# Designing a minibinder for the MIF4G domain of nonsense-mediated mRNA decay protein 2

Target sequence: EFLYDLIQIRLKDDNVFPTLLLLRKFDWKDDYQILYNTIMEVWNIKYNSLNALARLLSALYKFHPEFCIHVIDDTLESLFSAVNNSDHVEKQKRLAQARFISELCVIHMLDVRAITNFLFHLLPLEKFESFLTMKASTLTNINNDMFRLRLIVVVLQTCGPSIIRSKTKKTMLTYLLAYQCYFLIQPEMPLDMLYEFEDVIGYVRPS

Starting binder sequence: DDDDDFDDLIDELLSQQIDFETFEAEYRRIARRSGSGRGSSDYLKFFKFLYYFAKNNPKARELFRELL

Modelled complex:
Amino acid sequence: EFLYDLIQIRLKDDNVFPTLLLLRKFDWKDDYQILYNTIMEVWNIKYNSLNALARLLSALYKFHPEFCIHVIDDTLESLFSAVNNSDHVEKQKRLAQARFISELCVIHMLDVRAITNFLFHLLPLEKFESFLTMKASTLTNINNDMFRLRLIVVVLQTCGPSIIRSKTKKTMLTYLLAYQCYFLIQPEMPLDMLYEFEDVIGYVRPS
Amino acid sequence: DDDDDFDDLIDELLSQQIDFETFEAEYRRIARRSGSGRGSSDYLKFFKFLYYFAKNNPKARELFRELL
């Protein structure tokens, strides 16, 4: 109701501070679960407002650090486990979660290594291993590969420059190279997805 | 530091100066010393793929040279 409307409907870049002031007036002990659920449902927030949610959480950290840590940890846990078992219904939810954690990285609420660990979690290691041993895989679910790629694109579009400017630069450049190699062995990749991925690589790699 | 040691080791692997078995042993040693999550099997499977792909593909070796 009111809390859902405040955070999930009305939150945007220009009202983060007024929203913070209202949230500080809430009874955090009695309303904790409602506040937690409202903020955790990042997929109910407009996708382009997820940077505002990250900024709101950063501002809340000074007053309720344990709550913010709880939200971040549970979002990461949810996202990591969902990649292994995701289906079509949850794909929009996972894209929103990936955008949210990437925005947290931009504002230094989340360590770059958490993002790089997530990116490595997305690697299609079974297909890499099949390539090395033999070309045994004849039937591949391309939709799962595209979903992983969309998650990678979201992360790189949002916080790619932060990752490349960190001490993880070499590892992440080799990660991008691995995906370029993967595209060479995946003949069924739609061209629009390939172009989108090539665009994000150009955005992330400085000239 | 340990990040520089990882980077140097990756450069040696991708330039074909060491084989993957030598890389794996040293990578695990550095990861254990630093307490980092980089010693996971996912990271090692990833580098194994890159090493053998570059070994069998001249265009991949050219791209790796530019990265280094």

The target was the MIF4G domain of *Schizosaccharomyces pombe* nonsense-mediated mRNA decay protein 2. The site was a mostly helical, hydrophobic surface running from F120 to L132 and from L173 to I185, bordered by K167 and K170. The 68-residue binder laid helix 3 across it, with helix 4 alongside and acidic helix 1 facing the lysines. Residues numbered above 100 belong to the target.

All structures were predicted, and effects on binding were computed from those models rather than measured.

## Helix 3 and the C-terminal end

Round 1 combined S36R in a binder loop with F46M in helix 3, for a large predicted gain. Position 36 made no lasting contact before or after. M46 kept the phenylalanine's contacts with target F120, L123, T174, Y175 and A178 and added F128, while binder F47, F49 and L50 found new packing. A flexible methionine may have let the helix settle more closely, though its effect was not isolated. Both substitutions were carried forward.

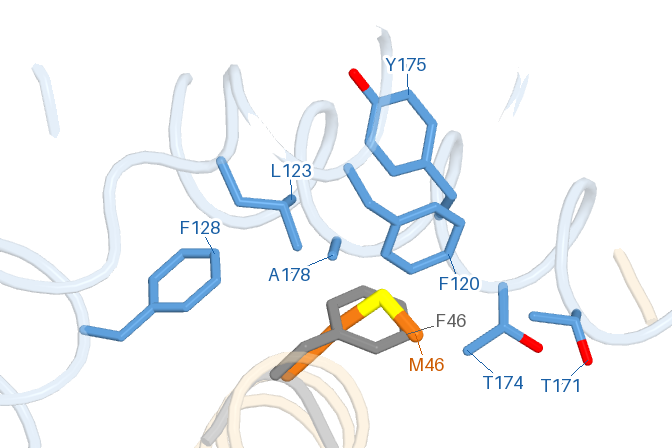
F46M among target F120, L123, F128, Y175 and A178, with the old side chain in gray, the new one in orange and target residues in blue. In every panel, a dashed line is a polar contact in that particular model; the text goes by what most predictions agree on, which may be fewer bonds.

Round 2 made D42S and Y52F in helix 3 and L67E and L68D at the C-terminal end, leaving predicted binding about level with the best design so far. E67 and D68 formed salt bridges with target R205 and K170, respectively, and F52 still lay against L132. However, position 68 gave up target L173 and L177, and S42 only grazed L125. The new charge pairs may have merely compensated for lost packing. None was kept.

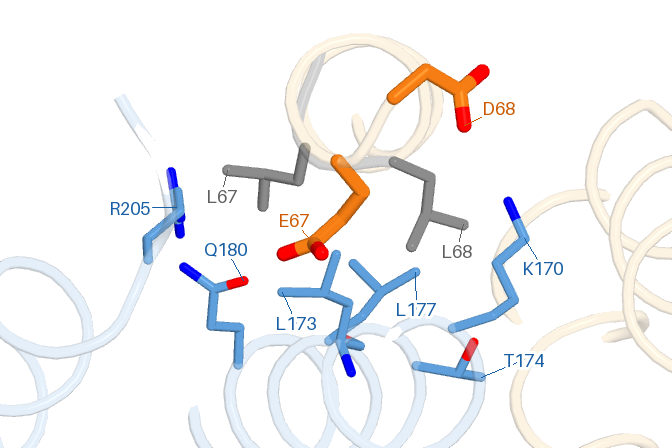
L67E and L68D near target K170, L173, L177 and R205.

In round 3, the single helix 3 substitution Y43V was predicted to improve binding. Tyrosine had touched target F120 and T171, whereas valine touched only F120. A small hydrophobic group apparently sufficed beside that ring, but the contacts did not explain the gain. V43 joined the best design so far.

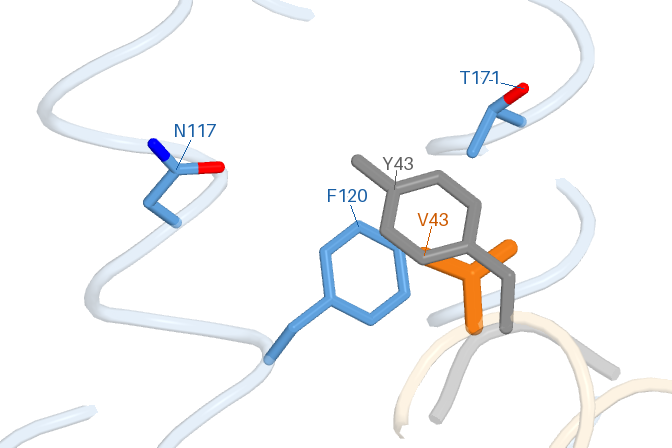
Y43V beside target N117, F120 and T171.

## The flanks of helix 3

Round 4 paired V43Q with Y52E and was computed to be unfavorable. Q43 still met target F120, and E52 still met L132. Both substitutions set a more polar side chain against a hydrophobic partner, a plausible cost that this round could not assign to either. The pair was dropped.

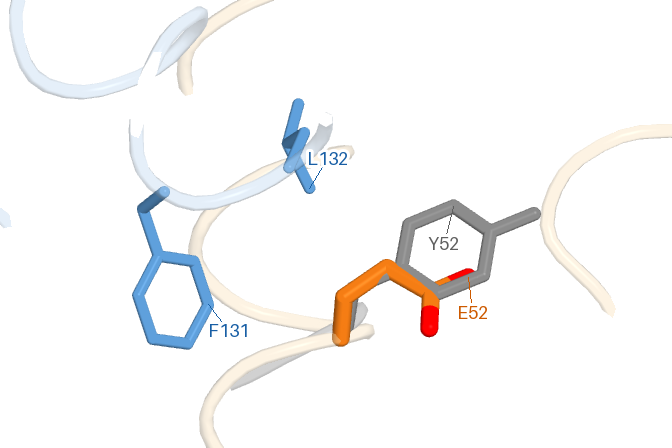
Y52E beside target F131 and L132.

Round 5 tried Y52E with K45L, also in helix 3, and predicted binding hardly moved. Where lysine had reached only target L125, leucine also reached F128 and E129. E52 stayed on L132. Broader packing at 45 may have offset a penalty at 52, but the design was not adopted.

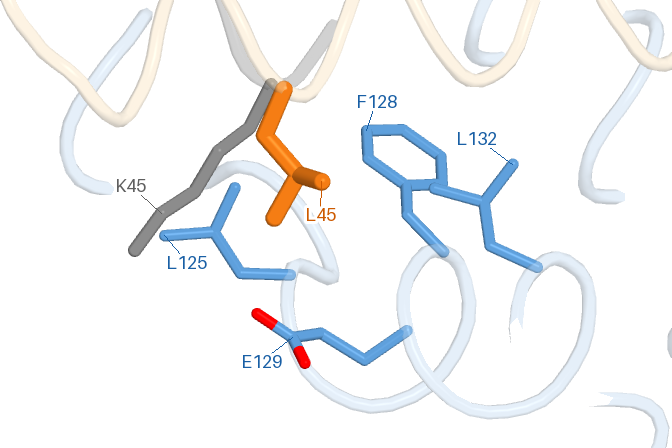
K45L with target L125, F128 and E129.

Round 6 combined I10E and E12K in helix 1 with the reversions R36S and V43Y, with no appreciable predicted change. E10 largely lost the isoleucine's contact with target K170, positions 12 and 36 had no stable partners, and Y43 regained T171. This suggested that R36 was dispensable and that valine's advantage at 43 depended on context. The best design so far stood.

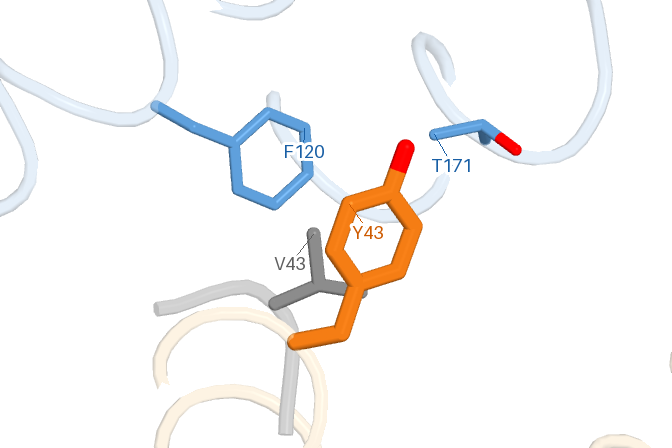
V43Y next to target F120 and T171.

## The middle and N-terminal end of helix 3

Round 7 placed F49L and L50K in the middle of helix 3, at a large predicted loss. F49 had packed against target F128, F131, A178, C181 and I185, and L50 against L177, A178 and C181. The variant could not be placed reliably on the target, so its contacts were unknown. Shrinking an aromatic side chain and introducing charge into a hydrophobic patch could each have contributed. Both were discarded.

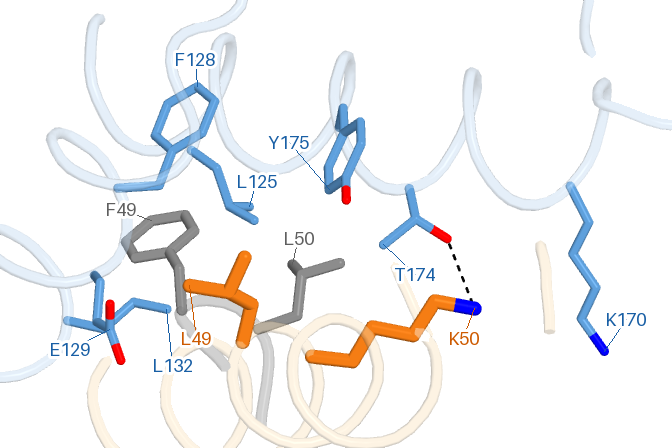
F49L and L50K with target F128, L132, T174 and Y175.

Round 8 tested D42P alone, which was computed to be neutral. Proline kept the aspartate's contact with target L125 and added F120, while binder F53 lost I185. Proline is often tolerated near the start of a helix, which may explain why it cost nothing here. D42 was retained.

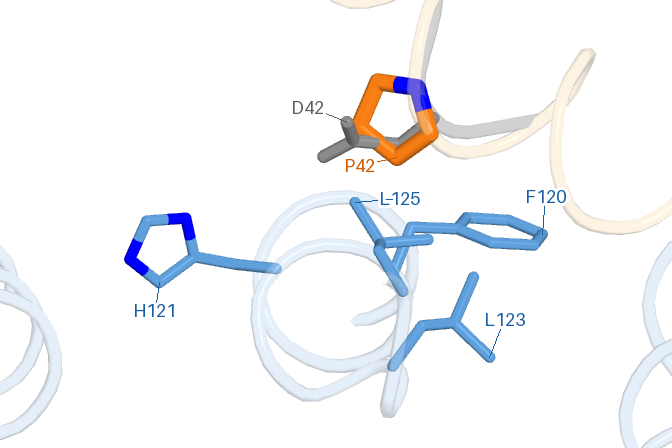
D42P near target F120, L123 and L125.

In round 9, V43Q on its own left predicted binding essentially unchanged and was not kept. Glutamine rested against target F120 as valine had. By inference, the loss in round 4 came from Y52E or from the combination.

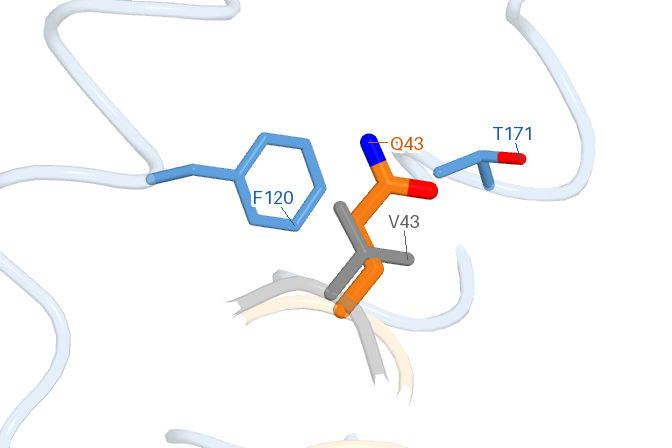
V43Q beside target F120 and T171.

## The surface shared by helices 3 and 4

Round 10 introduced Y27F in helix 2, K45L and F53M in helix 3, and L67Y in helix 4, yielding a slight predicted gain. F27 had no persistent target contact, L45 added target E129, and M53 preserved packing against F131, C181, L184 and I185. Whereas L67 had engaged only target R205, Y67 lay against L173, L177, Q180 and R205 and hydrogen-bonded to the last two. Tyrosine's ring and hydroxyl plausibly suited this mixed surface, although no single substitution could be credited. All four were carried forward.

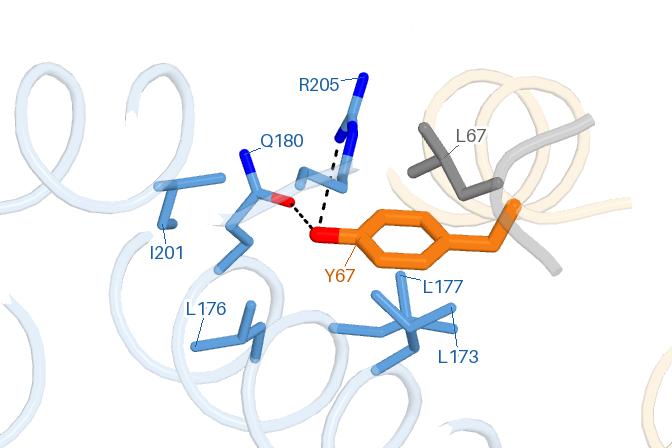
L67Y among target L173, L177, Q180 and R205.

Round 11 made L45H, F47Q, F49N and M53F, all in helix 3, and was predicted to impair binding severely. The old side chains had covered much of the site, including target L125, T174, F128, F131 and I185, and no trustworthy bound arrangement emerged for the new ones. Since F53 had served in earlier designs, the three polar replacements were the likelier cause. The set was rejected.

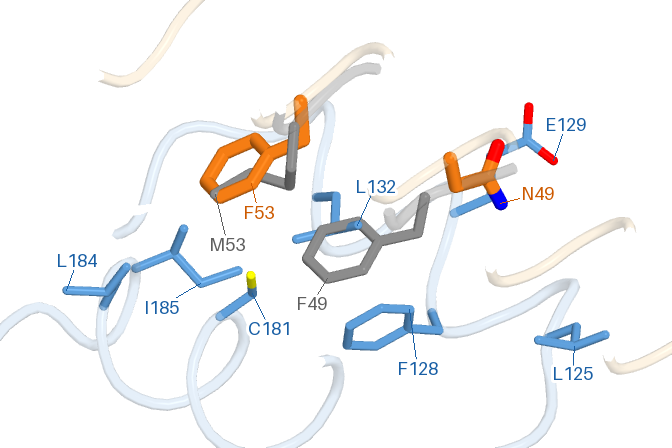
F49N and M53F with target F128, C181, L184 and I185.

In round 12, the helix 3 substitutions L45K and M46A were computed to be strongly unfavorable. K45 traded packing on target L125 for a salt bridge with E129. Alanine only brushed L123, L125 and F128, losing methionine's reach to F120, T174, Y175 and A178. Lysine had been tolerated at 45 before, so an emptied pocket at 46 was the more probable explanation. Neither was kept.

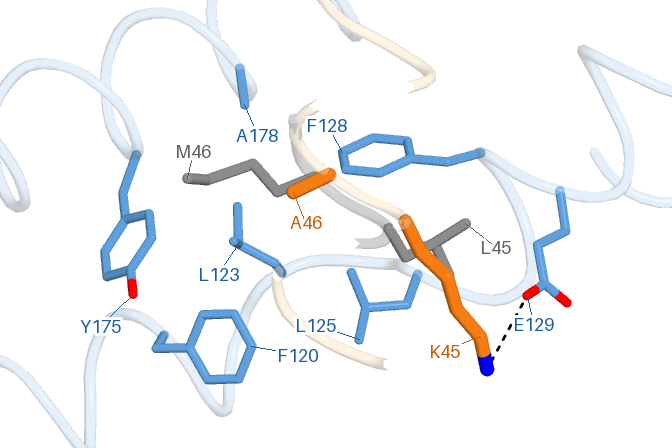
M46A and L45K with target F120, L123, F128, E129 and A178.

Round 13 brought A54I in helix 3 together with K59E in helix 4, and predicted binding improved slightly. I54 made glancing contact with target L177, where alanine had no steady partner, and E59 lay against L184 as lysine had. Binder L50 gained target T174, while Y67 lost its hydrogen bond to R205. These small shifts offered no clear explanation. Both substitutions entered the best design so far.

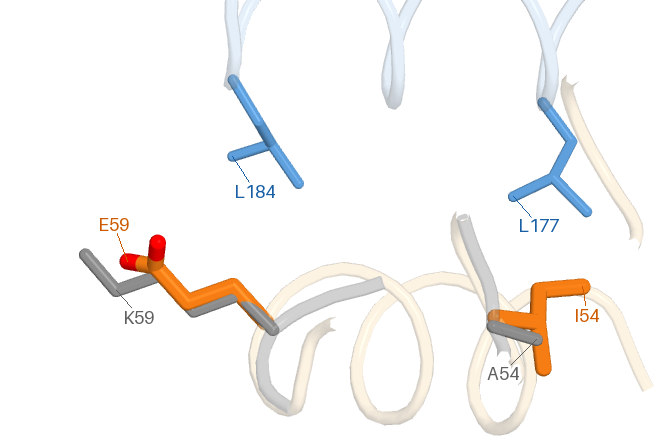
K59E and A54I near target L177 and L184.

Round 14 coupled M46Y in helix 3 with L63S in helix 4, giving a predicted loss. Y46 hydrogen-bonded to the backbone of target T174 and Y175 but lost packing against F128 and Y175. Serine surrendered most of leucine's contact with Q180, C181 and L184. The hydrogen bonds apparently did not repay the hydrophobic contact lost at one or both positions, and the pair was set aside.

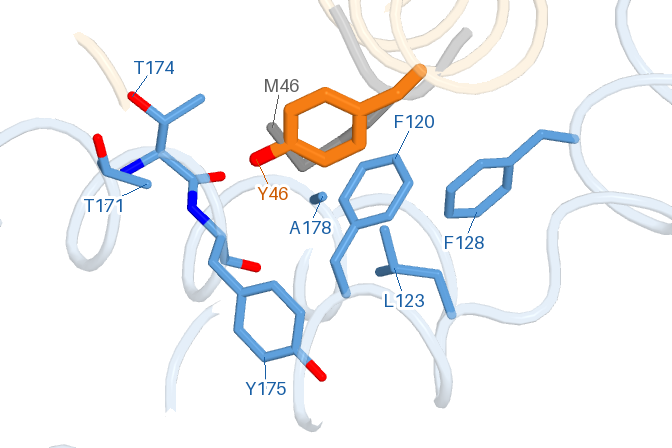
M46Y among target F120, F128, T174 and Y175.

Round 15 made the adjacent helix 3 substitutions K48V and F49L, and the predicted loss was large. K48 had rested on target L132, and F49 on F128, F131, C181, Y182 and I185. The variant's placement was too uncertain to read contacts from, and it was dropped. Every replacement of F49 had ended this way, implicating its ring, although it was never changed alone.

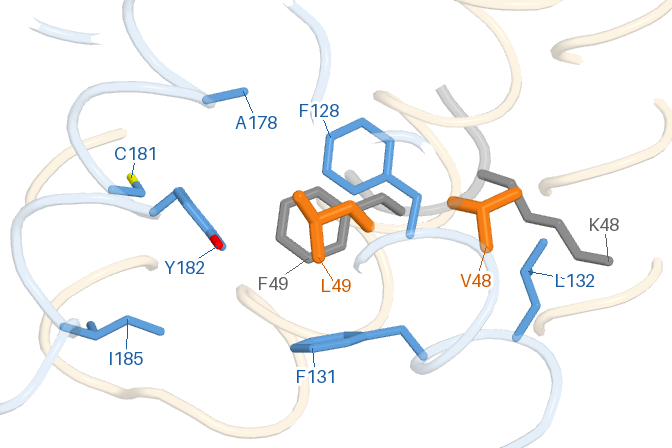
F49L and K48V with target F128, F131, L132, C181 and I185.

## The interface as a whole

The best design overall came from round 13 and carried Y27F, S36R, Y43V, K45L, F46M, F53M, A54I, K59E and L67Y. It showed a large predicted gain over the start, with a confidently modelled interface.

Final binder sequence: DDDDDFDDLIDELLSQQIDFETFEAEFRRIARRSGRGRGSSDVLLMFKFLYYMIKNNPEARELFREYL

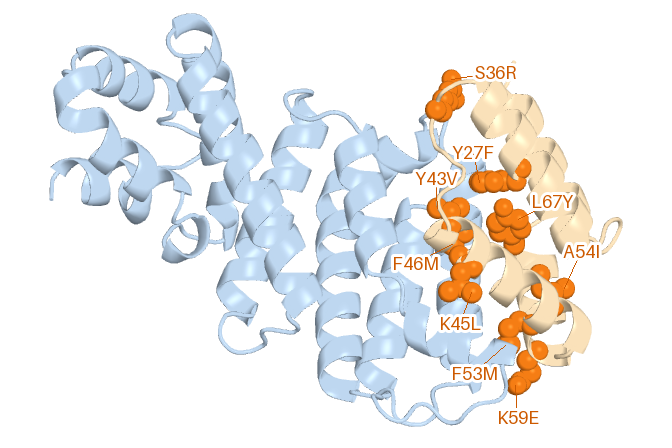
The whole final complex, with the target in pale blue, the binder in pale orange and side chains that differ from the start as orange spheres.

The predictions favored a continuous hydrophobic face on binder helix 3. Its core was a flexible methionine at 46 among target F120, L123 and F128, a phenylalanine at 49 against F128, F131 and C181, and a leucine at 50 over L177 and A178. Binder F47 and a methionine or phenylalanine at 53 extended it. On the flanks, the preferred design had valine at 43, leucine at 45 and an aromatic residue at 52, although positions 42, 43 and 45 accepted varied chemistry. Binder L63, F64 and Y67 covered the target from L173 to L184, and acidic helix 1 faced its lysines.

The predictions disfavored designs that replaced F49, cut position 46 down to alanine, or put polar or charged groups at 46, 47, 50 or 63, although all of this evidence came from combined substitutions. Designs that traded hydrophobic packing for salt bridges or hydrogen bonds showed no predicted benefit.